Side-chain swaps in a nanobody against glutaredoxin

This site on glutaredoxin, a small redox protein, poses a mixed chemical problem. Exposed loops put hydrophobic side chains and open backbone groups beside charges of both signs, so a binder has to cover the greasy patches without stranding the polar groups away from water.

The target sequence was: MADIMLYTLSTCGHCKRTKALLKECDVEYKSTDVDLLEGEEREETIAEVKKCNPRLSFPTLVIGDTVIVGFKENEIREALGK

The starting nanobody was: QVQLVESGGALVQPGGSLRLSCAASGFTLRNYQMRWYRQAPGKEREWVAAIEPGTGTTTYEDSVKGRFTISRDDARNTVYLQMNSLKPEDTAVYYCAANEITIIDGEYIINPESHWGQGTQVTVSS

Computed backbone of the complex, before any changes:
């Protein structure tokens, strides 16, 4: 089972759609609203996102070694095997 | 020079209402996500509410949902926090904060540099 990490902004509509799709697919995932973080945790998390998505855009979804930027339902389902 | 200035903090009785304002200068709010935070005496600062540019999508911390409303007036370059049904535990210094966001085809690109105001005191006491 691949590790799933979702980076979001708290007010982002496509981030909401991505969360809804992941729940529909009944997968476990970790997520964080990067815009709500402060201090060292924020800096570290921004650096994590930039490693896989240099534009620093959201949502950024990491499924194992696959990175999906933006809400892309078909790509997300394919990466999950759903 | 980028500045955020909060105002409207006051002493109010429990159950009362108060409206905070956050006036921006040196930039236009049109492309900015705006947030409110608060810090009670002896506690860490906590997030309260956020509103995105464009669509005006809002989100709230659970303890204020249904009582607080964040809004924006981009023409006046100002963000508001309407606080209803105030409780003693809402006593805090309230701060506004901003991050520039660009939205392109559903992708949100955030400028990581945050701007903060200096705060306004809200006291809820009988």
């Amino acid at each position: 089972m691949a590790d799933i990490m979702l980076y979001t902004l708290s007010t982002c509509g496509h981030c909401k759609r991505t969360k809804a799709l992941l729940k529909e697919c009944d997968v476990e995932y970790k997520s964080t609203d990067v815009d709500l973080l402060e201090g060292e945790e924020r800096e570290e998390t921004i650096a994590e996102v930039k490693k896989c998505n240099p534009r620093l855009s959201f949502p950024t979804l990491v499924i194992g070694d696959t990175v999906i930027v933006g809400f892309k339902e078909n790509e997300i389902r394919e990466a999950l095997g759903k | 020079q980028v500045q955020l200035v909060e105002s409207g903090g006051a002493l109010v009785q429990p159950g009362g209402s108060l409206r905070l304002s956050c006036a921006a200068s040196g930039f236009t709010l049109r492309n900015y996500q705006m947030r409110w935070y608060r810090q009670a005496p002896g506690k860490e600062r906590e997030w309260v509410a956020a509103i995105e540019p464009g669509t005006g999508t809002t989100t709230y911390e659970d303890s204020v949902k249904g009582r607080f409303t964040i809004s924006r007036d981009d023409a006046r370059n100002t963000v508001y926090l309407q606080m209803n049904s105030l409780k003693p535990e809402d006593t805090a210094v309230y701060y506004c904060a901003a991050n520039e966001i660009t939205i392109i085809d559903g992708e949100y690109i955030i400028n990581p540099e945050s701007h903060w105001g200096q705060g306004t005191q809200v006291t809820v006491s009988s």

The structures and the changes in binding were all computed, not measured. Numbering runs sequentially along each chain rather than by an antibody scheme, and each round was compared with its parent, the best design up to that point.

At the start, the binder's CDR3 lay along target L56 to F58, held by backbone hydrogen bonds. CDR1 and CDR2 met target S10, T11 and D35, while the framework reached target L36 and E38.

In the first round, grafting I109D and S114D onto the parent loosened its predicted grip. Binder I109 had rested against target S57, and S114 had hydrogen-bonded to target R42. An aspartate near that arginine looks reasonable, but the variant could not be placed reliably, so its contacts and the share of each swap remained unknown.

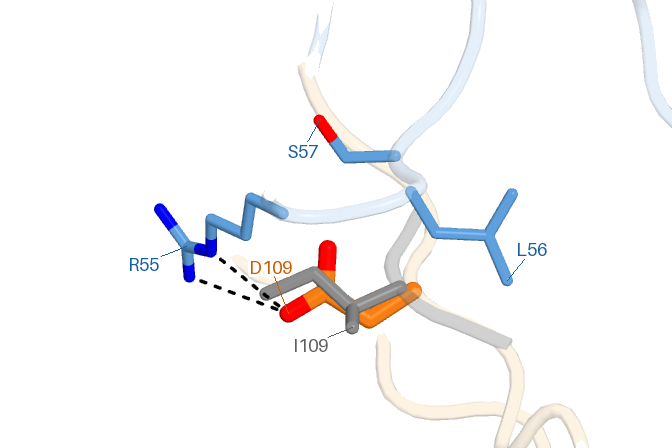
I109D beside target R55, L56 and S57, with the old side chain gray, the new one orange and target residues blue. Each close-up shows one of several predicted models, with close polar atoms joined by dashes; the text follows the consensus of the predictions, so the two can differ.

The next swap was Q33I, and the predicted outcome was a decline in binding. In CDR1, the glutamine had hydrogen-bonded to target T11 and D35. No dependable pose emerged, but an isoleucine side chain can make neither bond, which probably accounted for the loss.

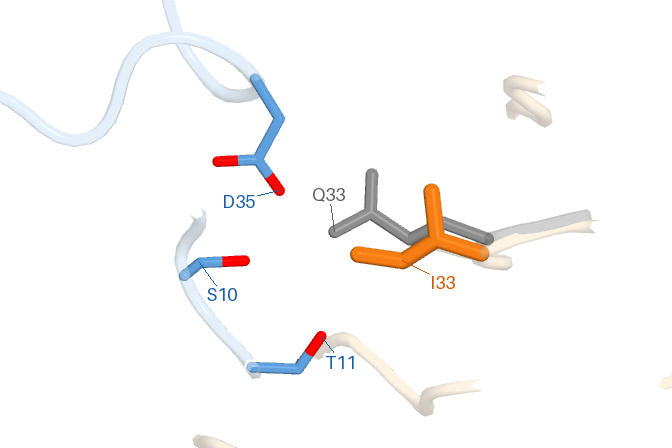
Q33I with target S10, T11 and D35.

Introduced together, R35Q and I109V were a setback for predicted binding. Binder R35 had donated a hydrogen bond to the backbone of target D35, although it sat near the like charge of target R42. Any relief of that repulsion was apparently outweighed by the shorter reach of glutamine, or of valine beside target S57. The new geometry was too uncertain to say which.

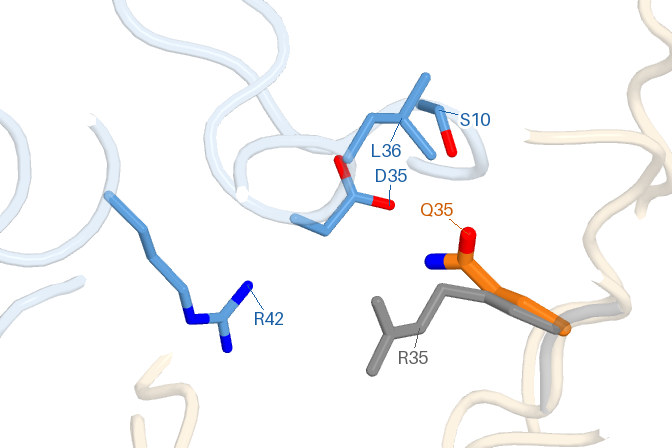
R35Q laid onto the parent's pose, with target S10, D35, L36 and R42.

Putting E107A into the parent weakened its modelled hold. This CDR3 glutamate had formed a salt bridge with target R55 and lain against target V69. The variant had no trustworthy placement, but alanine offers neither the charge nor the length, a likely reason for the drop.

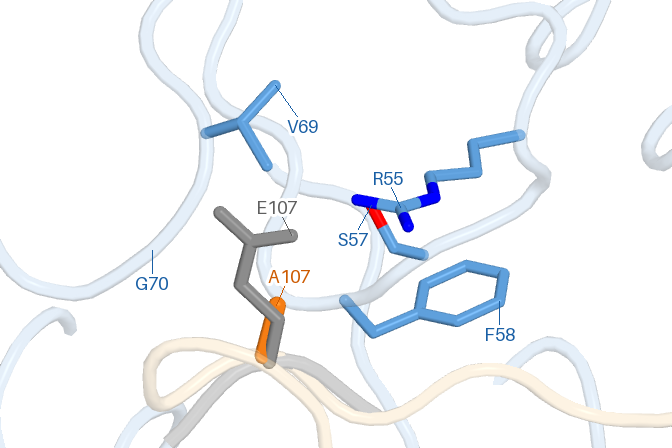
E107A with target R55, S57, F58, V69 and G70.

The binder then received R35G and A50L, and predicted binding fell steeply. Glycine removed the side chain that had bonded to target D35, while leucine added bulk where A50 had only grazed target S10 and T11. A lost bond and crowding were both plausible, with no reliable pose to distinguish them.

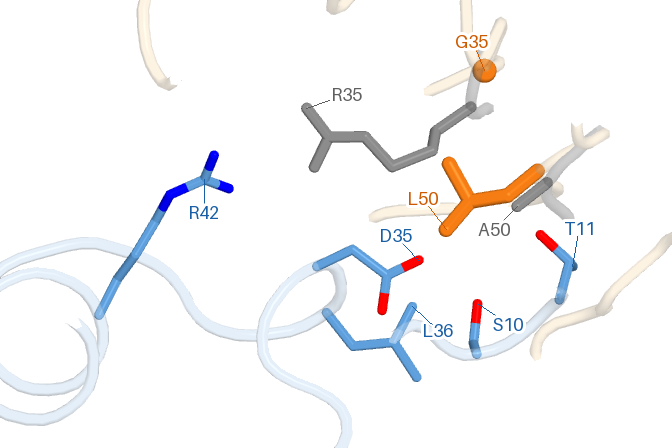
A50L and R35G with target S10, T11, D35, L36 and R42.

Made as a pair, Q33V and T57Y set predicted binding back. Valine, like isoleucine earlier, could not replace the glutamine's hydrogen bonds, and tyrosine put a large ring where binder T57 had touched target T11. The complex was not confidently modelled, so the ring's own effect stayed open.

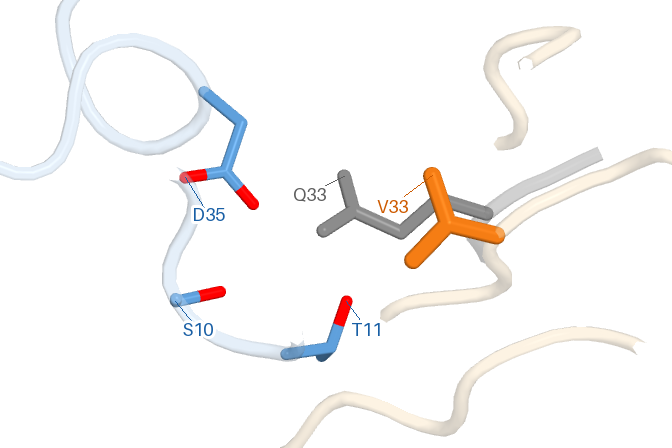
Q33V with target S10, T11 and D35.

Grafting Y108V onto the parent greatly improved its predicted grip. The CDR3 tyrosine had packed against target L9 and C12 and hydrogen-bonded to the backbone of target G13. Valine gave up that bond but kept the packing and the main-chain bond to target F58. Elsewhere, binder Y37 gained a bond to the backbone of target L36, and E107 settled against target S57. The compact, beta-branched side chain probably let the binder seat better. This variant became the parent.

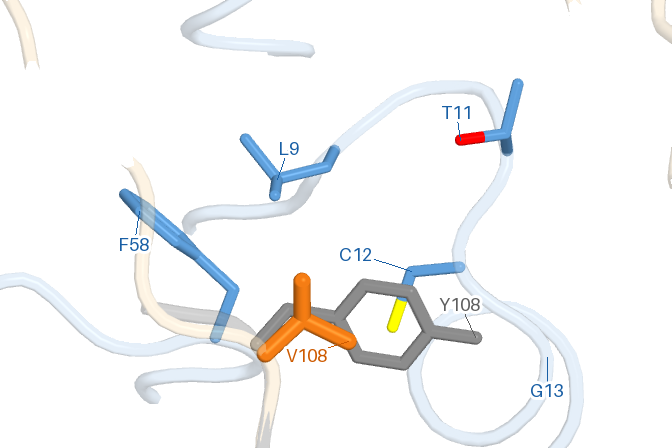
Y108V with target L9, T11, C12, G13 and F58.

Two CDR3 swaps followed, N99D and G106D, and the computed outcome was an improvement. N99 had scarcely reached target R42, whereas D99 formed a salt bridge with it. G106 had only skimmed the surface, but D106 lay against target H14 and G70, hydrogen-bonded to the backbone of target F71 and paired with target K72. Both acids found positive partners, so neither could take sole credit, and both were carried forward.

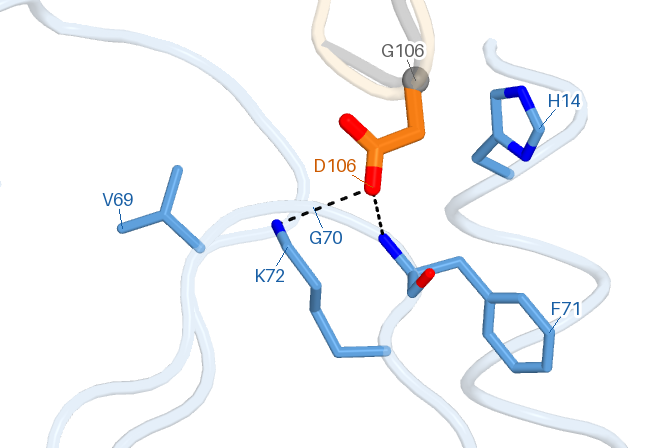
G106D with target H14, V69, G70, F71 and K72.

Introduced into this parent, T59V and D106E were neutral for predicted binding and were not kept. Valine touched target S10 much as threonine had. The longer glutamate lost the salt bridge but still lay against target K72 and made a main-chain bond to target F71, suggesting that this edge allowed more than one arrangement.

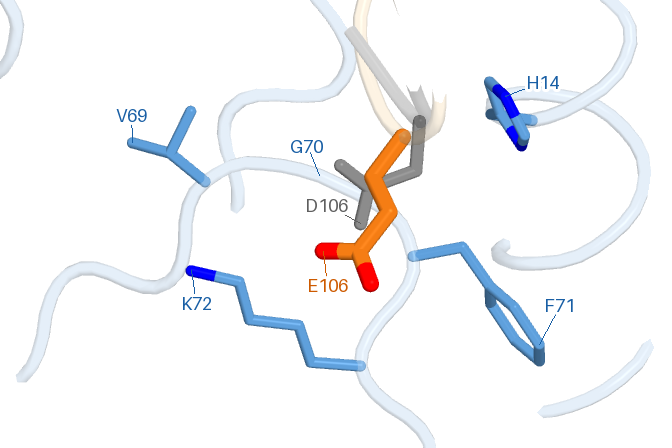
D106E with target H14, V69, G70, F71 and K72.

Adding R35I and D106L to the parent sharply loosened its predicted grip. Hydrocarbon replaced the polar groups that had engaged target D35 on one side and target F71 and K72 on the other. No credible pose remained, perhaps because two separate anchors went at once.

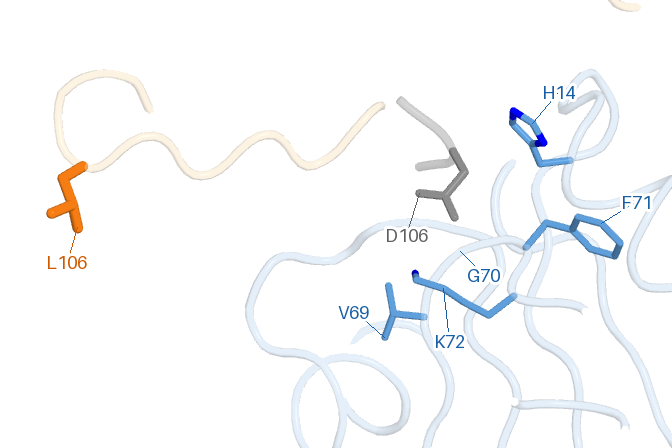
D106L laid onto the parent's pose, with target H14, V69, G70, F71 and K72.

The next changes were A50T and T59Q in CDR2, and the result was a large predicted decline. T50 pressed on target T11, which alanine had hardly reached, and Q59 kept the contact with target S10. Binder R35 lost its packing against target D35, while I109 gained some against target R55. These modest shifts did not explain so large a fall.

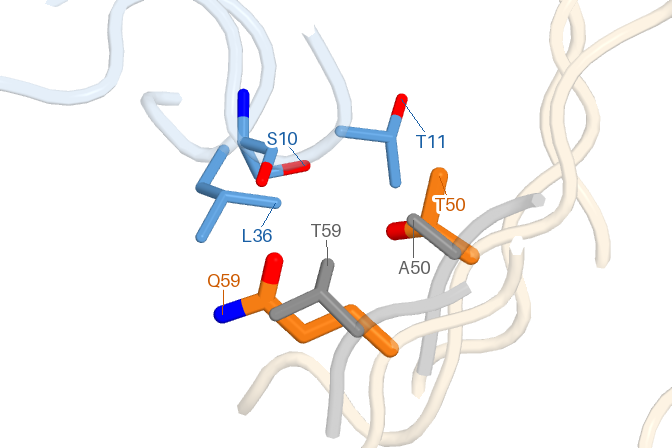
A50T and T59Q with target S10, T11 and L36.

Together, D106G and P112E were a severe setback for modelled binding. The first removed the acid beside target K72. The second put a charge where proline had nestled against target I46 and L56, with its backbone bonded to target R42. The new pose was uncertain, but a carboxylate should suit that greasy patch poorly, and both swaps may have made CDR3 floppier.

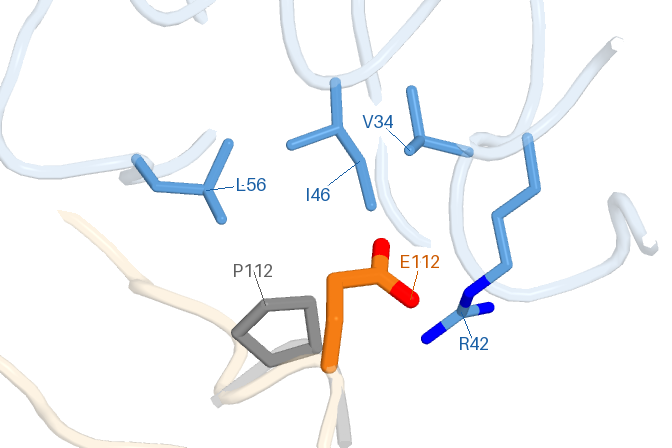
P112E laid onto the parent's pose, with target V34, R42, I46 and L56.

Grafting D105K onto the parent left its predicted grip about the same, so the parent stayed. D105 had only brushed target H14, and K105 bonded to it through the backbone. Neighbouring D106 lost its contact with target H14 and its salt bridge, and now held target F71 through the main chain. Tolerance of a charge reversal suggested that side chain 105 mattered little.

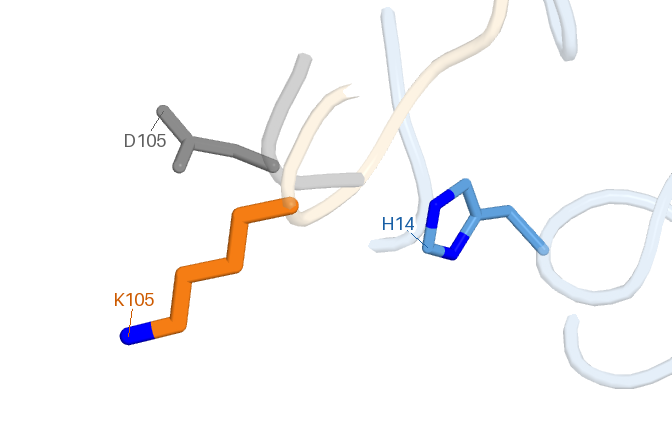
D105K with target H14.

The binder next took I51Q and P112L, and predicted binding dropped heavily. Position 51 made only glancing contact with target T11 either way. L112 still covered target I46 and L56 but lost the backbone bond to target R42, and binder I110 lost both its main-chain bond and its packing with target L56. Proline may have held the loop in register, although glutamine at the normally inward-facing position 51 could also have disturbed the fold.

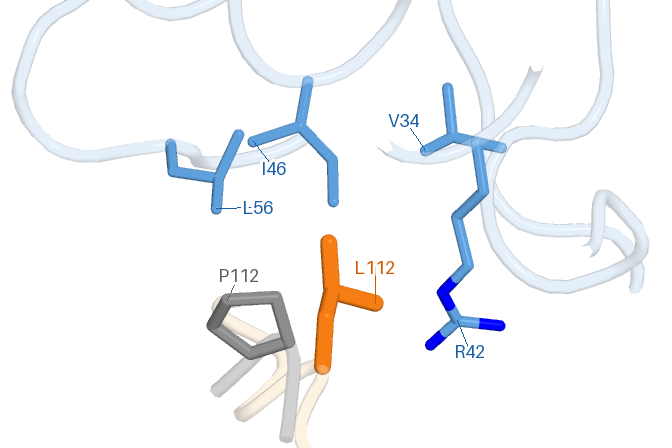
P112L with target V34, R42, I46 and L56.

Introduced jointly, T57G and I110F made little difference to computed binding and were left behind. Glycine gave up most of the contact with target T11. F110 kept the isoleucine's hold on target L9, L56 and F58 and extended to target D35 and R42, while D106 again lost its salt bridge. The ring appeared to fit, though gains and losses may have cancelled.

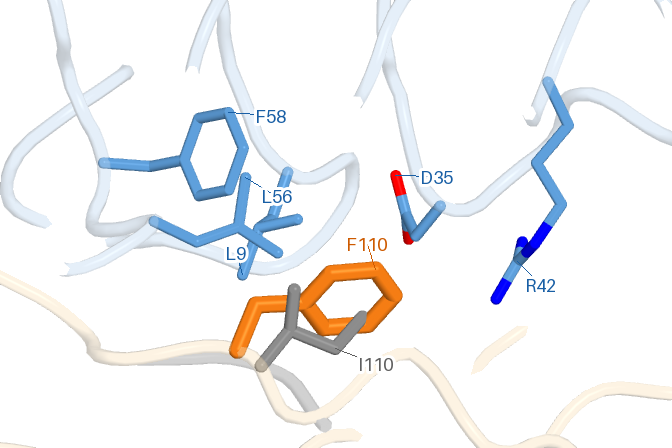
I110F with target L9, D35, R42, L56 and F58.

Placing T57H and I104L in the parent tightened its predicted grip. Where threonine had simply leaned on target T11, histidine hydrogen-bonded to its backbone. I104 had lightly touched target R55, whereas L104 made a backbone bond to target H14, and binder D106 shifted its packing from target H14 and G70 to F71. The new CDR2 bond, a resettled CDR3 tip or both could have helped. This variant became the parent.

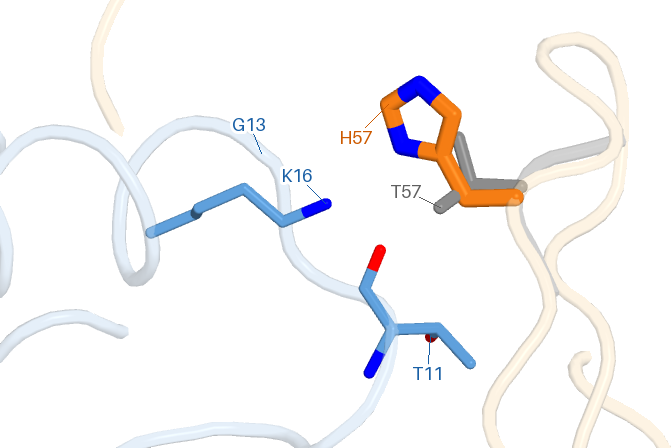
T57H with target T11, G13 and K16.

A single swap, V108Y, came next, and the outcome was a steep decline in predicted binding. Tyrosine kept the valine's contacts, regained the bond to target G13 and touched target H14. However, binder H57 lost its bond to target T11, D106 its packing against target F71, and P112 its contact with target I46. As the opposite swap had suggested, the ring seemed to buy local contacts at the expense of the wider fit.

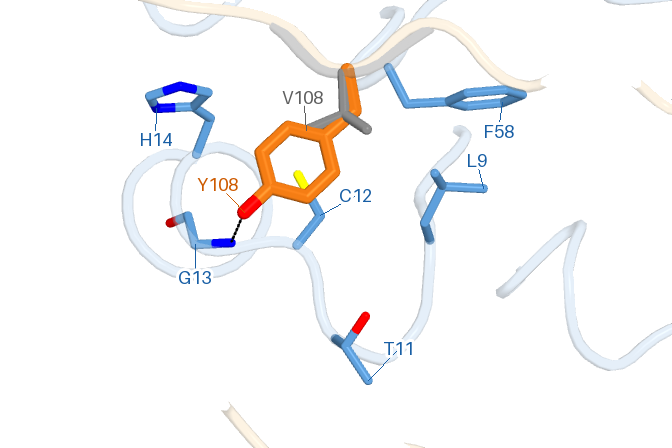
V108Y with target L9, T11, C12, G13, H14 and F58.

Introduced into the same parent, D99L and D105G were a major setback for predicted binding, and no reliable pose emerged. Leucine could not keep the salt bridge to target R42. D105 had bonded to target H14 through its backbone, and the position had tolerated lysine, so suspicion fell on position 99, though glycine might also have slackened the loop.

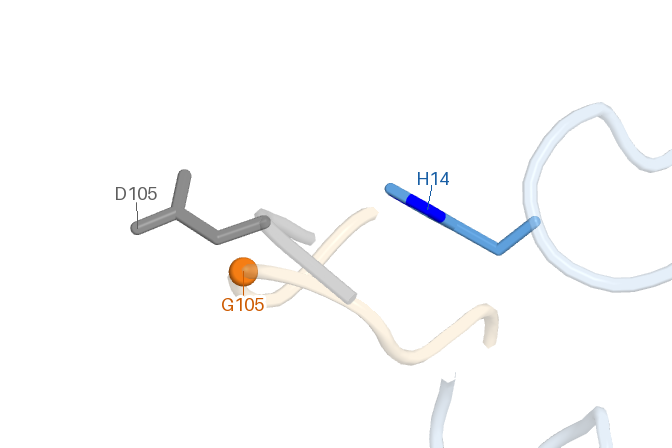
D105G with target H14.

The best design carried T57H, N99D, I104L, G106D and Y108V, and was predicted to bind far better than the start, with a confidently modelled interface. Its sequence was: QVQLVESGGALVQPGGSLRLSCAASGFTLRNYQMRWYRQAPGKEREWVAAIEPGTGHTTYEDSVKGRFTISRDDARNTVYLQMNSLKPEDTAVYYCAADEITILDDEVIINPESHWGQGTQVTVSS

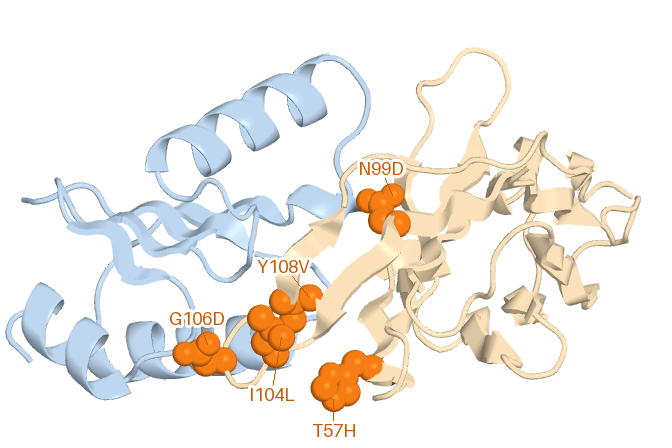
The final complex, with the target pale blue, the binder pale orange and the side chains that differ from the start as orange spheres.

Overall, the predictions favored a CDR3 whose backbone paired with target L56 and F58 while hydrophobic side chains covered the patch around target L9. The clearest preference was for compact valine over tyrosine at binder 108. Position 110 accommodated isoleucine or phenylalanine, and the best designs kept I109 and P112.

Around that core, they favored matched polar groups: binder Q33 and R35 toward target D35, E107 against target R55, and the unvaried framework R45 against target E38. Acids at binder 99 and 106 helped as a pair, as did H57 with L104, although the bridge to target K72 came and went, and binder 105 accepted either charge. The things to avoid were tyrosine at 108, aliphatic residues at 33 and loss of the acid at 107. With less certainty, since the swaps came in pairs, the predictions also disfavored replacing binder R35 or P112, enlarging A50, or putting leucine at 99 or 106.